Designing a nanobody against TonB

The target is protein TonB from Yersiniaceae: MFKPLMLSIALALCACTASNAPQGPKPKPISRLNPNYPVYAVDNKIEGYVKLRYDVGADGKVSEVRILDAQPRGLFEDKVIAAMAQWRFEKNQPYKDVDMTVRFKMASAEML

The starting nanobody, with both chains numbered sequentially: EVQLVESGGGLVQAGGSLRLSCVASGITLENNKIAWYRQPPGNERDWVATIVGSIKFYADSVKGRFTVSRDNAKNTLYLQMNSLEPEDTATYYCWDKKNQIWGQGTLVTVSS

Predicted complex (target, then binder):
């Protein structure tokens, strides 16, 4: 009469830290209005950009914005801030560190 | 009458921390775009951080070291400043865009 063989299952060690796990999918935008062009910049034909990195919270709103560069400084950032404060995304899809450049360009300089 | 009163400035050694407060009267900070600026000695005022609703905006120079927050019950805006550097030496102001009102400023001096 053979005794059953002891089944030894050696489970691989679980990862102690999952610091490198990729994020889930980017949330779909529900409403993402463009920044308004500053009146002063329109009047003076000034173009430029704002480079930034932002986070989307689980509530479907932008949670933090980090402005990395802006040219010219002090002209376009306020309009970008005003627009992003109104952006809405699908809920429960938090996502960190979205890179974006908002460009302020007038109609093409094509000769007509 | 709208007033903004900053406090919490002082002398601190590099690597230290300070918490600035901006107490508002005549407006409700919860519903307004309120910003922190700083003016280093002999330089122009520079934007530091803005809070709009629950969304926090930072200049790249203070990202990860400074945190803006608001206590709606006390109608007070805060700037938590960590890992302070001599370059952070400035007079710090809060600013209300809607009413175009500056506070009196609070001086922060960071010694090496």
């Amino acid at each position: 009469m053979f005794k059953p063989l002891m089944l030894s299952i050696a489970l691989a060690l679980c990862a102690c830290t999952a610091s490198n796990a990729p994020q889930g999918p980017k949330p779909k935008p529900i409403s993402r209005l463009n920044p308004n062009y500053p009146v002063y910049a329109v009047d003076n034909k000034i173009e430029g950009y704002v480079k930034l990195r932002y986070d989307v919270g689980a509530d479907g709103k932008v949670s933090e914005v980090r402005i990395l560069d802006a040219q010219p400084r002090g002209l376009f950032e306020d309009k970008v801030i005003a627009a992003m404060a109104q952006w809405r995304f699908e809920k429960n899809q938090p996502y960190k560190d979205v890179d974006m450049t908002v460009r302020f360009k007038m109609a093409s300089a094509e000769m007509l | 009458e709208v007033q903004l009163v900053e406090s919490g400035g002082g002398l601190v050694q590099a690597g230290g921390s300070l918490r600035l407060s901006c107490v508002a009267s005549g407006i409700t900070l919860e519903n307004n775009k309120i910003a922190w600026y700083r003016q280093p000695p002999g330089n122009e005022r520079d934007w530091v951080a803005t809070i709009v609703g629950s969304i926090k905006f930072y200049a790249d120079s203070v990202k990860g070291r400074f945190t803006v927050s608001r206590d709606n019950a006390k109608n007070t805006l805060y700037l938590q400043m960590n890992s302070l550097e001599p370059e952070d030496t400035a007079t710090y102001y809060c600013w209300d865009k809607k009413n175009q009102i500056w506070g009196q400023g609070t001086l922060v001096t960071v010694s090496s």

Nothing here has been tested at the bench, so every structure and every change in binding is a model's prediction.

The first mutant combines K56T, F57K and Y58Q in the binder's CDR2. K56 makes backbone hydrogen bonds with target S63 and V65, and F57 rests against target V65 and I81. Y58 lies on target E64 and pairs its backbone with V65 and I67. How does this look for binding? Poor: predicted binding deteriorates, and the model cannot place the mutant reliably. Trading two aromatic rings for polar chains probably removes useful packing, though the substitutions cannot be judged separately. The starting design remains the parent, the best design so far, on which each mutant is built.

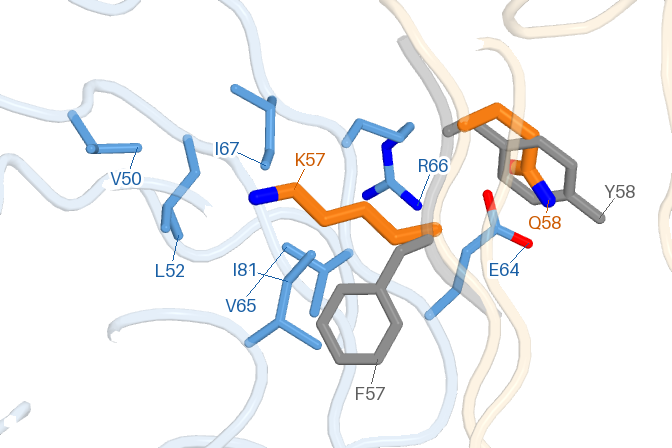
Y58Q and F57K laid onto the parent's pose near target E64, V65, I67 and I81, with old side chains gray, new ones orange and target residues blue. Dashes in these pictures mark polar contacts in a single prediction; the description keeps to bonds found in a majority of the models.

Binder I55, also in CDR2, touches target V62 and A85. Will I55V let the binder engage the target more strongly? No, about as strongly, the model predicts, so the parent stays. Valine keeps the contact with V62 but no longer reaches A85, which suggests that isoleucine's extra carbon adds little.

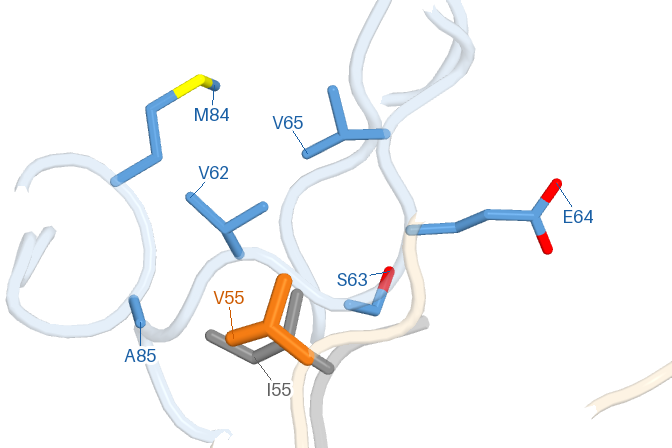
I55V beside target V62 and A85.

F57L and Y58L replace the rings lying on target V65, I81 and E64, while K97N removes a CDR3 lysine that forms a salt bridge with target D78. Should we expect a boost in binding? No, expect a steep decline. No dependable pose emerges, and the mutant is dropped. Leucine is hydrophobic but may be a poor substitute for a broad, flat ring.

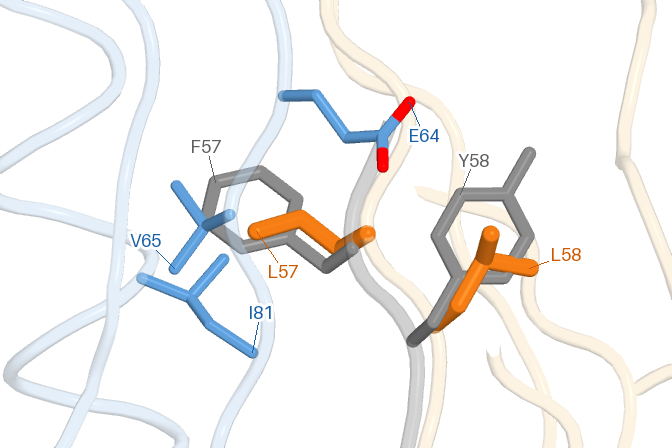
F57L and Y58L laid onto the parent's pose near target E64, V65 and I81.

In CDR1, binder N32 has no lasting contact with the target, while K33, like K97, forms a salt bridge with target D78. How does a mutant with N32R, K33Q and K97Q fare against the parent? It fares far worse in the prediction, and its placement is uncertain. Losing both positive partners of D78 may be responsible, but the new arginine could also contribute.

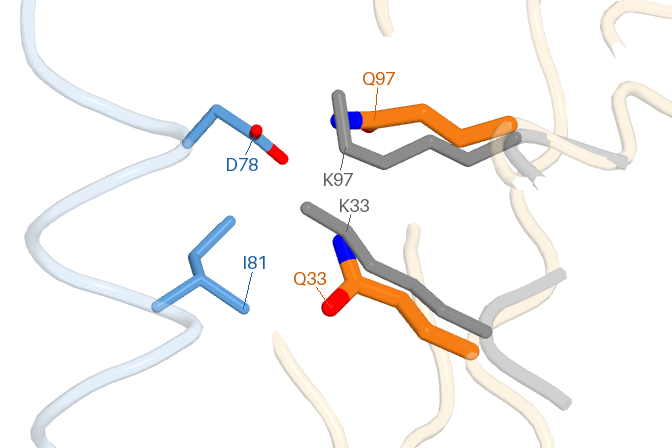
K33Q and K97Q laid onto the parent's pose near target D78 and I81.

I55L swaps the binder isoleucine touching target V62 and A85 for its isomer. Is binding better or worse? Much worse, by prediction, with no trustworthy pose to explain why. Isoleucine and valine both branch at the first side-chain carbon, whereas leucine branches farther out. That shape may matter here, since early branching also favors an extended backbone.

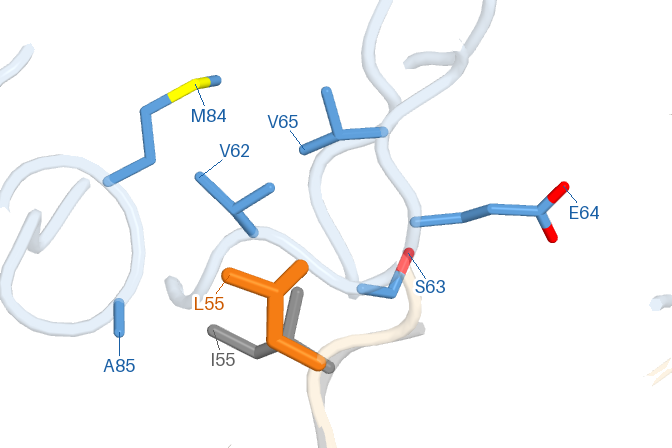
I55L near target V62, V65 and A85.

K33Q and K97H replace the binder lysines paired with target D78, and I55V shortens the side chain against target V62 and A85. How does this combination look for binding? Very poor: computed binding falls sharply, and the binder finds no clear position. Because I55V is tolerated alone, suspicion falls on the lysine substitutions. Glutamine is neutral and histidine mostly so, which would leave D78 without a charged partner.

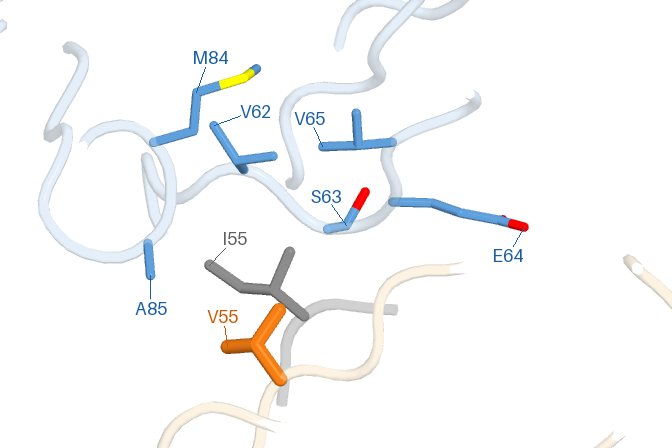
I55V, one of this mutant's substitutions, near target V62 and A85.

K33T removes the CDR1 salt bridge to target D78 and leaves binder K97 in place. Will the binder engage more strongly? No, predicted binding is about the same, and the parent is retained. The short threonine makes no persistent target contact, so this salt bridge seems dispensable, at least while K97 remains.

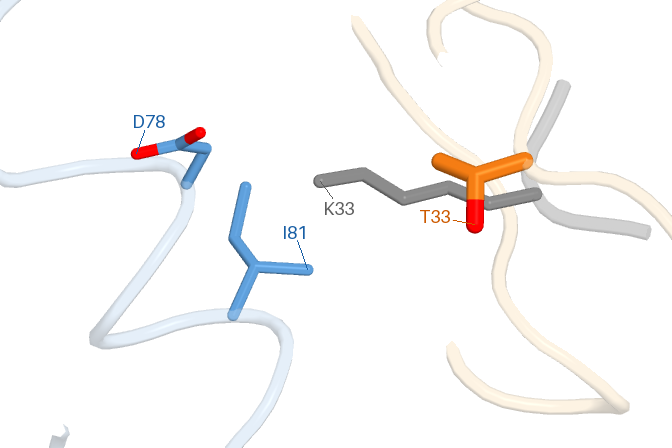
K33T near target D78 and I81.

I55F, F57M and Y58F alter the CDR2 side chains that meet target V62 and A85, V65 and I81, and E64, respectively. Should we expect stronger binding? No, a large decline is predicted, and the model settles on no pose. All the replacements are hydrophobic, so greasiness alone appears insufficient. A ring may crowd position 55, or flexible methionine may fill position 57 poorly.

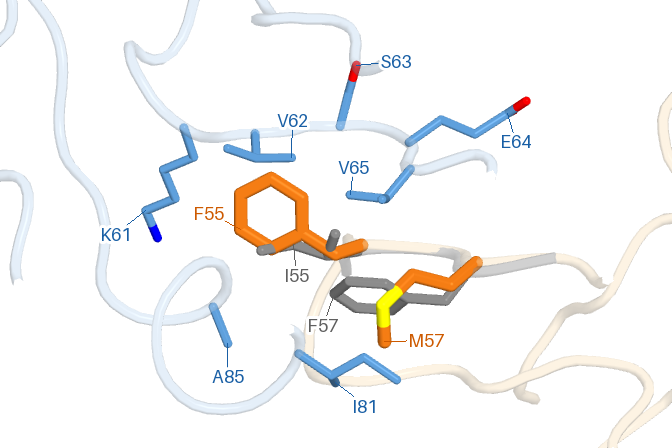
I55F and F57M laid onto the parent's pose near target V62, V65, I81 and A85.

K97N takes away the CDR3 lysine that leans on target D78 and pairs with its charge, leaving binder K33 intact. How does this mutant fare? About equally in the model, so it is not adopted. Asparagine only grazes D78. Either lysine can apparently be spared alone, and the earlier decline with F57L, Y58L and K97N now points toward the leucines.

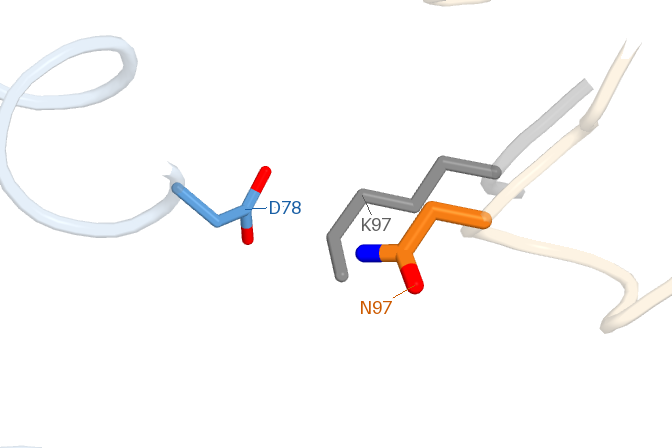
K97N near target D78.

K33H changes a binder lysine paired with target D78. It comes with S54K, at a CDR2 serine that just brushes target S63, and K56Y, where the binder's backbone bonds to target S63 and V65. Is binding better or worse? The prediction is far worse, with no credible pose. Larger side chains might disturb the CDR2 turn and the pairing beside it, but no single cause can be identified.

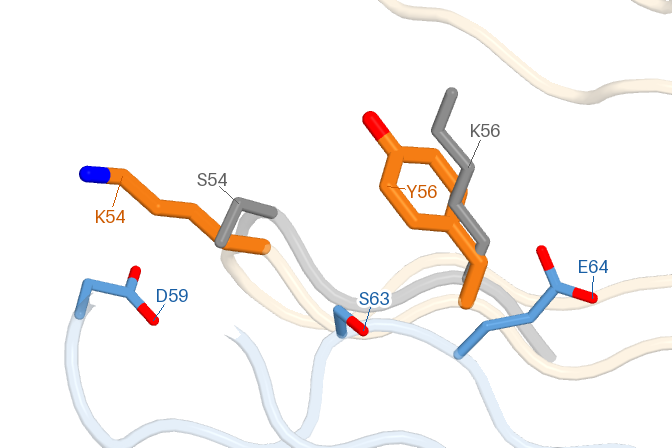
K56Y and S54K laid onto the parent's pose near target D59, S63 and E64.

F57Y adds a hydroxyl to the binder ring nestled against target V65 and I81. How does that look for binding? Poor: modelled binding weakens, and the pose becomes uncertain. A likely reason is that a polar group sheds water at a cost when it enters a hydrophobic patch.

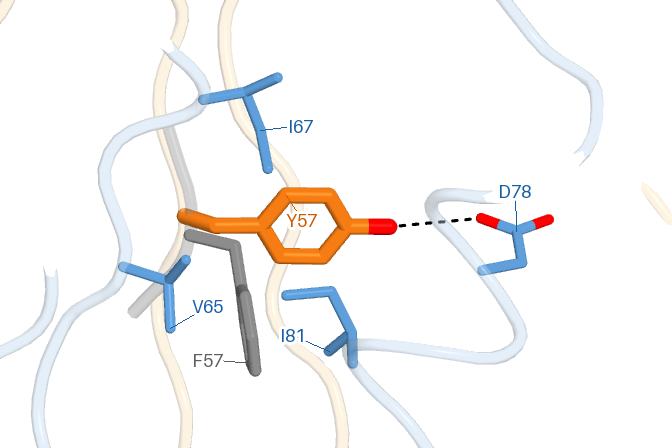
F57Y near target V65, I67, D78 and I81.

Y58F removes the hydroxyl from the binder ring on target E64, at a residue whose backbone bonds to target V65 and I67. Will the binder engage more strongly? No, it is expected to bind about as strongly, and the parent keeps its tyrosine. Phenylalanine preserves both the packing and the backbone bonds, so the hydroxyl seems to contribute little.

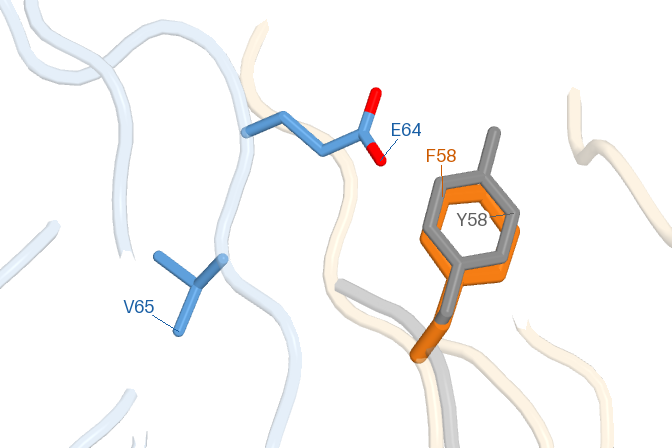
Y58F beside target E64 and V65.

I55Q and F57Y change the binder side chains facing target V62, A85, V65 and I81, and K56H changes the backbone-paired residue between them. Should we expect a boost? No, expect a severe decline, with no reliable placement. F57Y is unfavorable by itself, and a polar glutamine facing V62 and A85 plausibly adds to the cost.

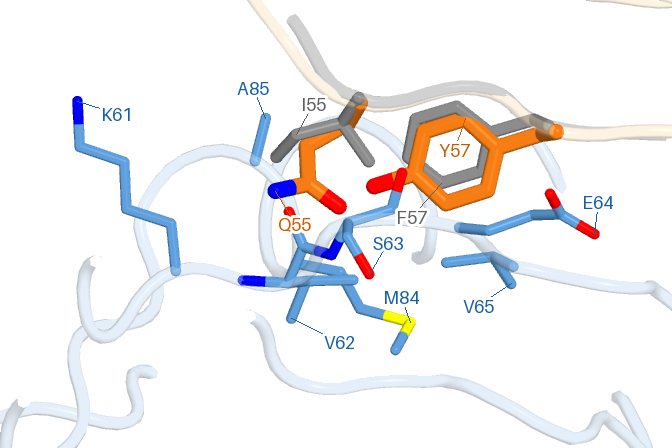
I55Q and F57Y laid onto the parent's pose near target V62, V65, M84 and A85.

I55L, Y58F and K97P revisit the binder's contacts with target V62 and A85, E64, and D78, respectively. How does this mutant fare against the parent? Far worse, according to the model, which cannot position it with confidence. I55L alone causes a large drop and could account for this one. Y58F is tolerated alone, and the proline's effect remains unknown.

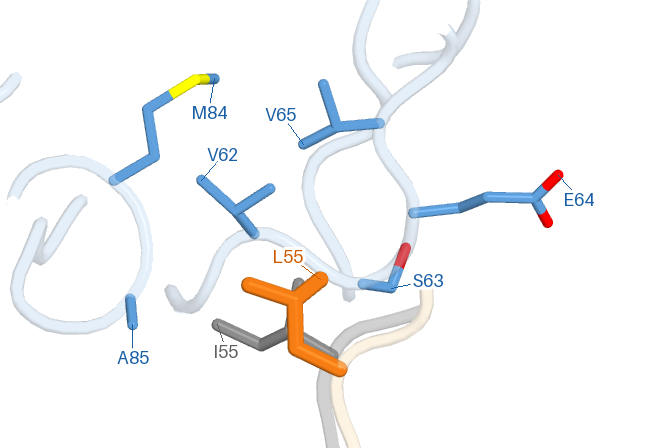
I55L, one of this mutant's substitutions, near target V62 and A85.

S54Y replaces the binder serine skimming target S63, I55F the isoleucine on target V62 and A85, and F57V the ring on target V65 and I81. Is binding better or worse? Predicted binding is much worse, and no convincing pose appears. The mutant may add bulk where there is little room while removing it where it is needed.

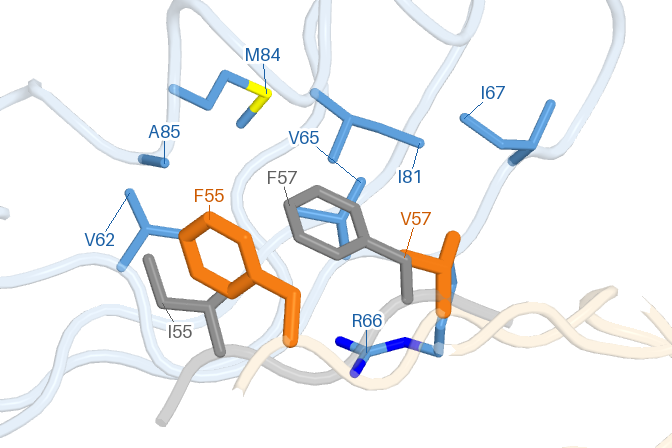
I55F and F57V near target V62, V65, I81 and A85.

In CDR2, binder V52 touches target A85, G53 has no regular contact, and I55 meets target V62 and A85. How do V52F, G53L and I55V look for binding? Promising: predicted binding improves, and this mutant becomes the parent. F52 spreads across I81, A82 and A85 of the target helix, L53 also covers A85, and V55 reaches both V62 and A85. Binder K33 gains a hydrogen bond to the backbone of target D78. The helix's small alanines probably leave room for larger hydrophobic partners. I55V makes little difference alone, but neither other substitution is tested separately, so the credit is shared.

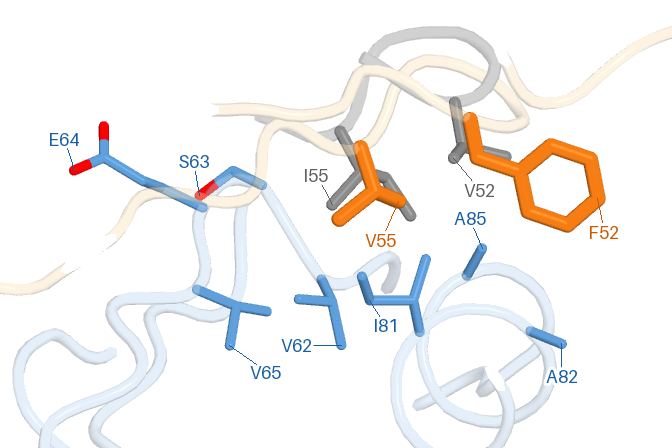
I55V and V52F near target V62, I81, A82 and A85.

In this parent, binder K33 lies against target D78 and I81, with a salt bridge to D78 and a hydrogen bond to its backbone. Will K33M let the binder engage more strongly? Yes, more strongly, the model predicts, and the substitution is carried forward. Methionine gives up the polar bonds and settles against I81 and A82, while binder K97 still pairs with D78. A long nonpolar chain probably extends the hydrophobic patch beside F52, reaching a surface that threonine missed in the earlier parent.

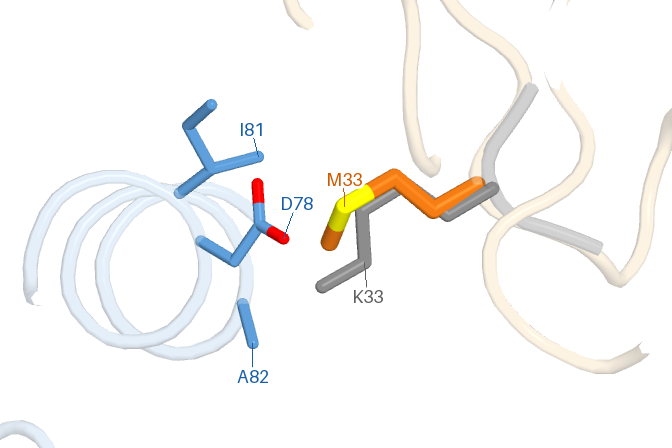
K33M beside target D78, I81 and A82.

L53V shortens the binder side chain on target A85, S54N alters the serine grazing target S63, and Y58W enlarges the ring on target E64. Should we expect a boost? No, a large decline is expected, and the pose is no longer dependable. Less coverage of A85, a strained turn or an oversized ring could each contribute. The parent is unchanged.

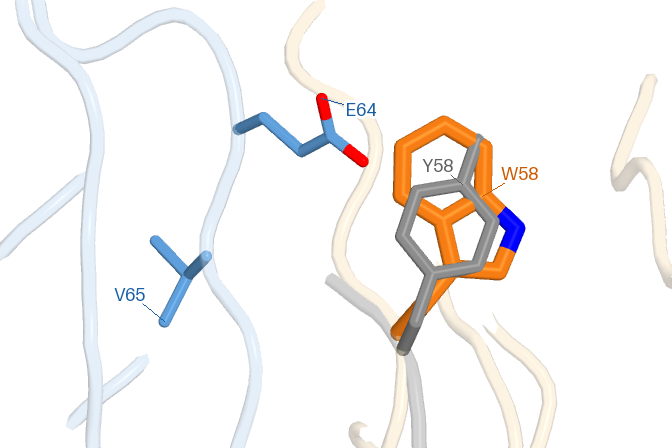
Y58W near target E64 and V65.

Binder F57 now contacts target M84 as well as V65 and I81. How does F57Y fare in this setting? Far worse than the parent, by prediction, so phenylalanine stays. Tyrosine still touches V65 and I81 and forms hydrogen bonds to the backbone of target I81 and A85. However, the M84 contact disappears, and binder T50 loses touch with target I81. The new bonds apparently fail to repay the cost of burying a hydroxyl and disturbing the packing.

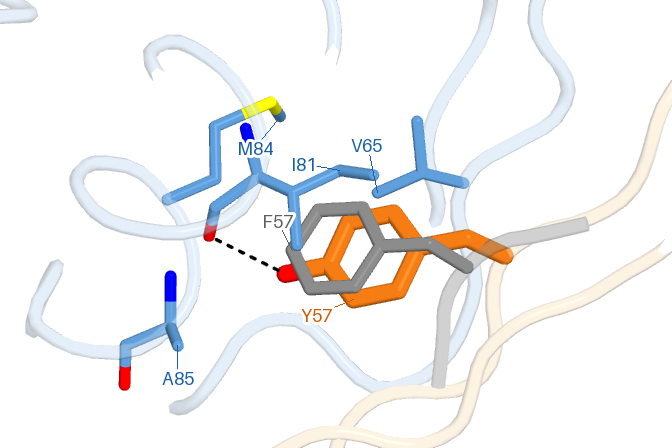
F57Y near target V65, I81, M84 and A85.

The best design overall carries K33M, V52F, G53L and I55V. It has a confidently modelled interface and is predicted to bind far better than the start: EVQLVESGGGLVQAGGSLRLSCVASGITLENNMIAWYRQPPGNERDWVATIFLSVKFYADSVKGRFTVSRDNAKNTLYLQMNSLEPEDTATYYCWDKKNQIWGQGTLVTVSS

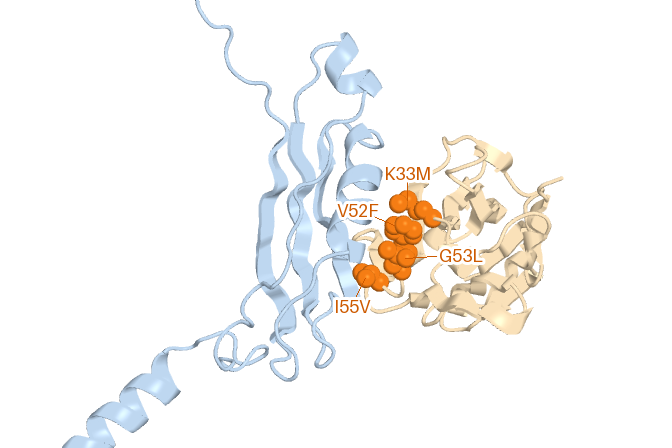
The final complex, with the target pale blue, the binder pale orange and side chains that differ from the start shown as orange spheres.

The predictions favor a binder that pairs with the edge of a TonB strand and covers the neighboring helix with hydrophobic side chains. The backbone of binder K56, Y58 and D60 runs along target S63, V65 and I67, supported by binder W47 against target I67. Binder position 57 favors phenylalanine, wedged among target V65, I81 and M84. Position 58 accepts tyrosine or phenylalanine over target E64, and position 55 suits valine or isoleucine against target V62.

On the helix, the predictions favor binder M33, F52 and L53 covering target I81, A82 and A85, with binder K97 retained as a partner for target D78. They argue against leucine at binder position 55 and tyrosine at 57. Less certainly, since the evidence comes from combined substitutions, they also discourage losing the rings at 57 and 58, adding bulk at 54 to 56, or leaving target D78 without a positive partner.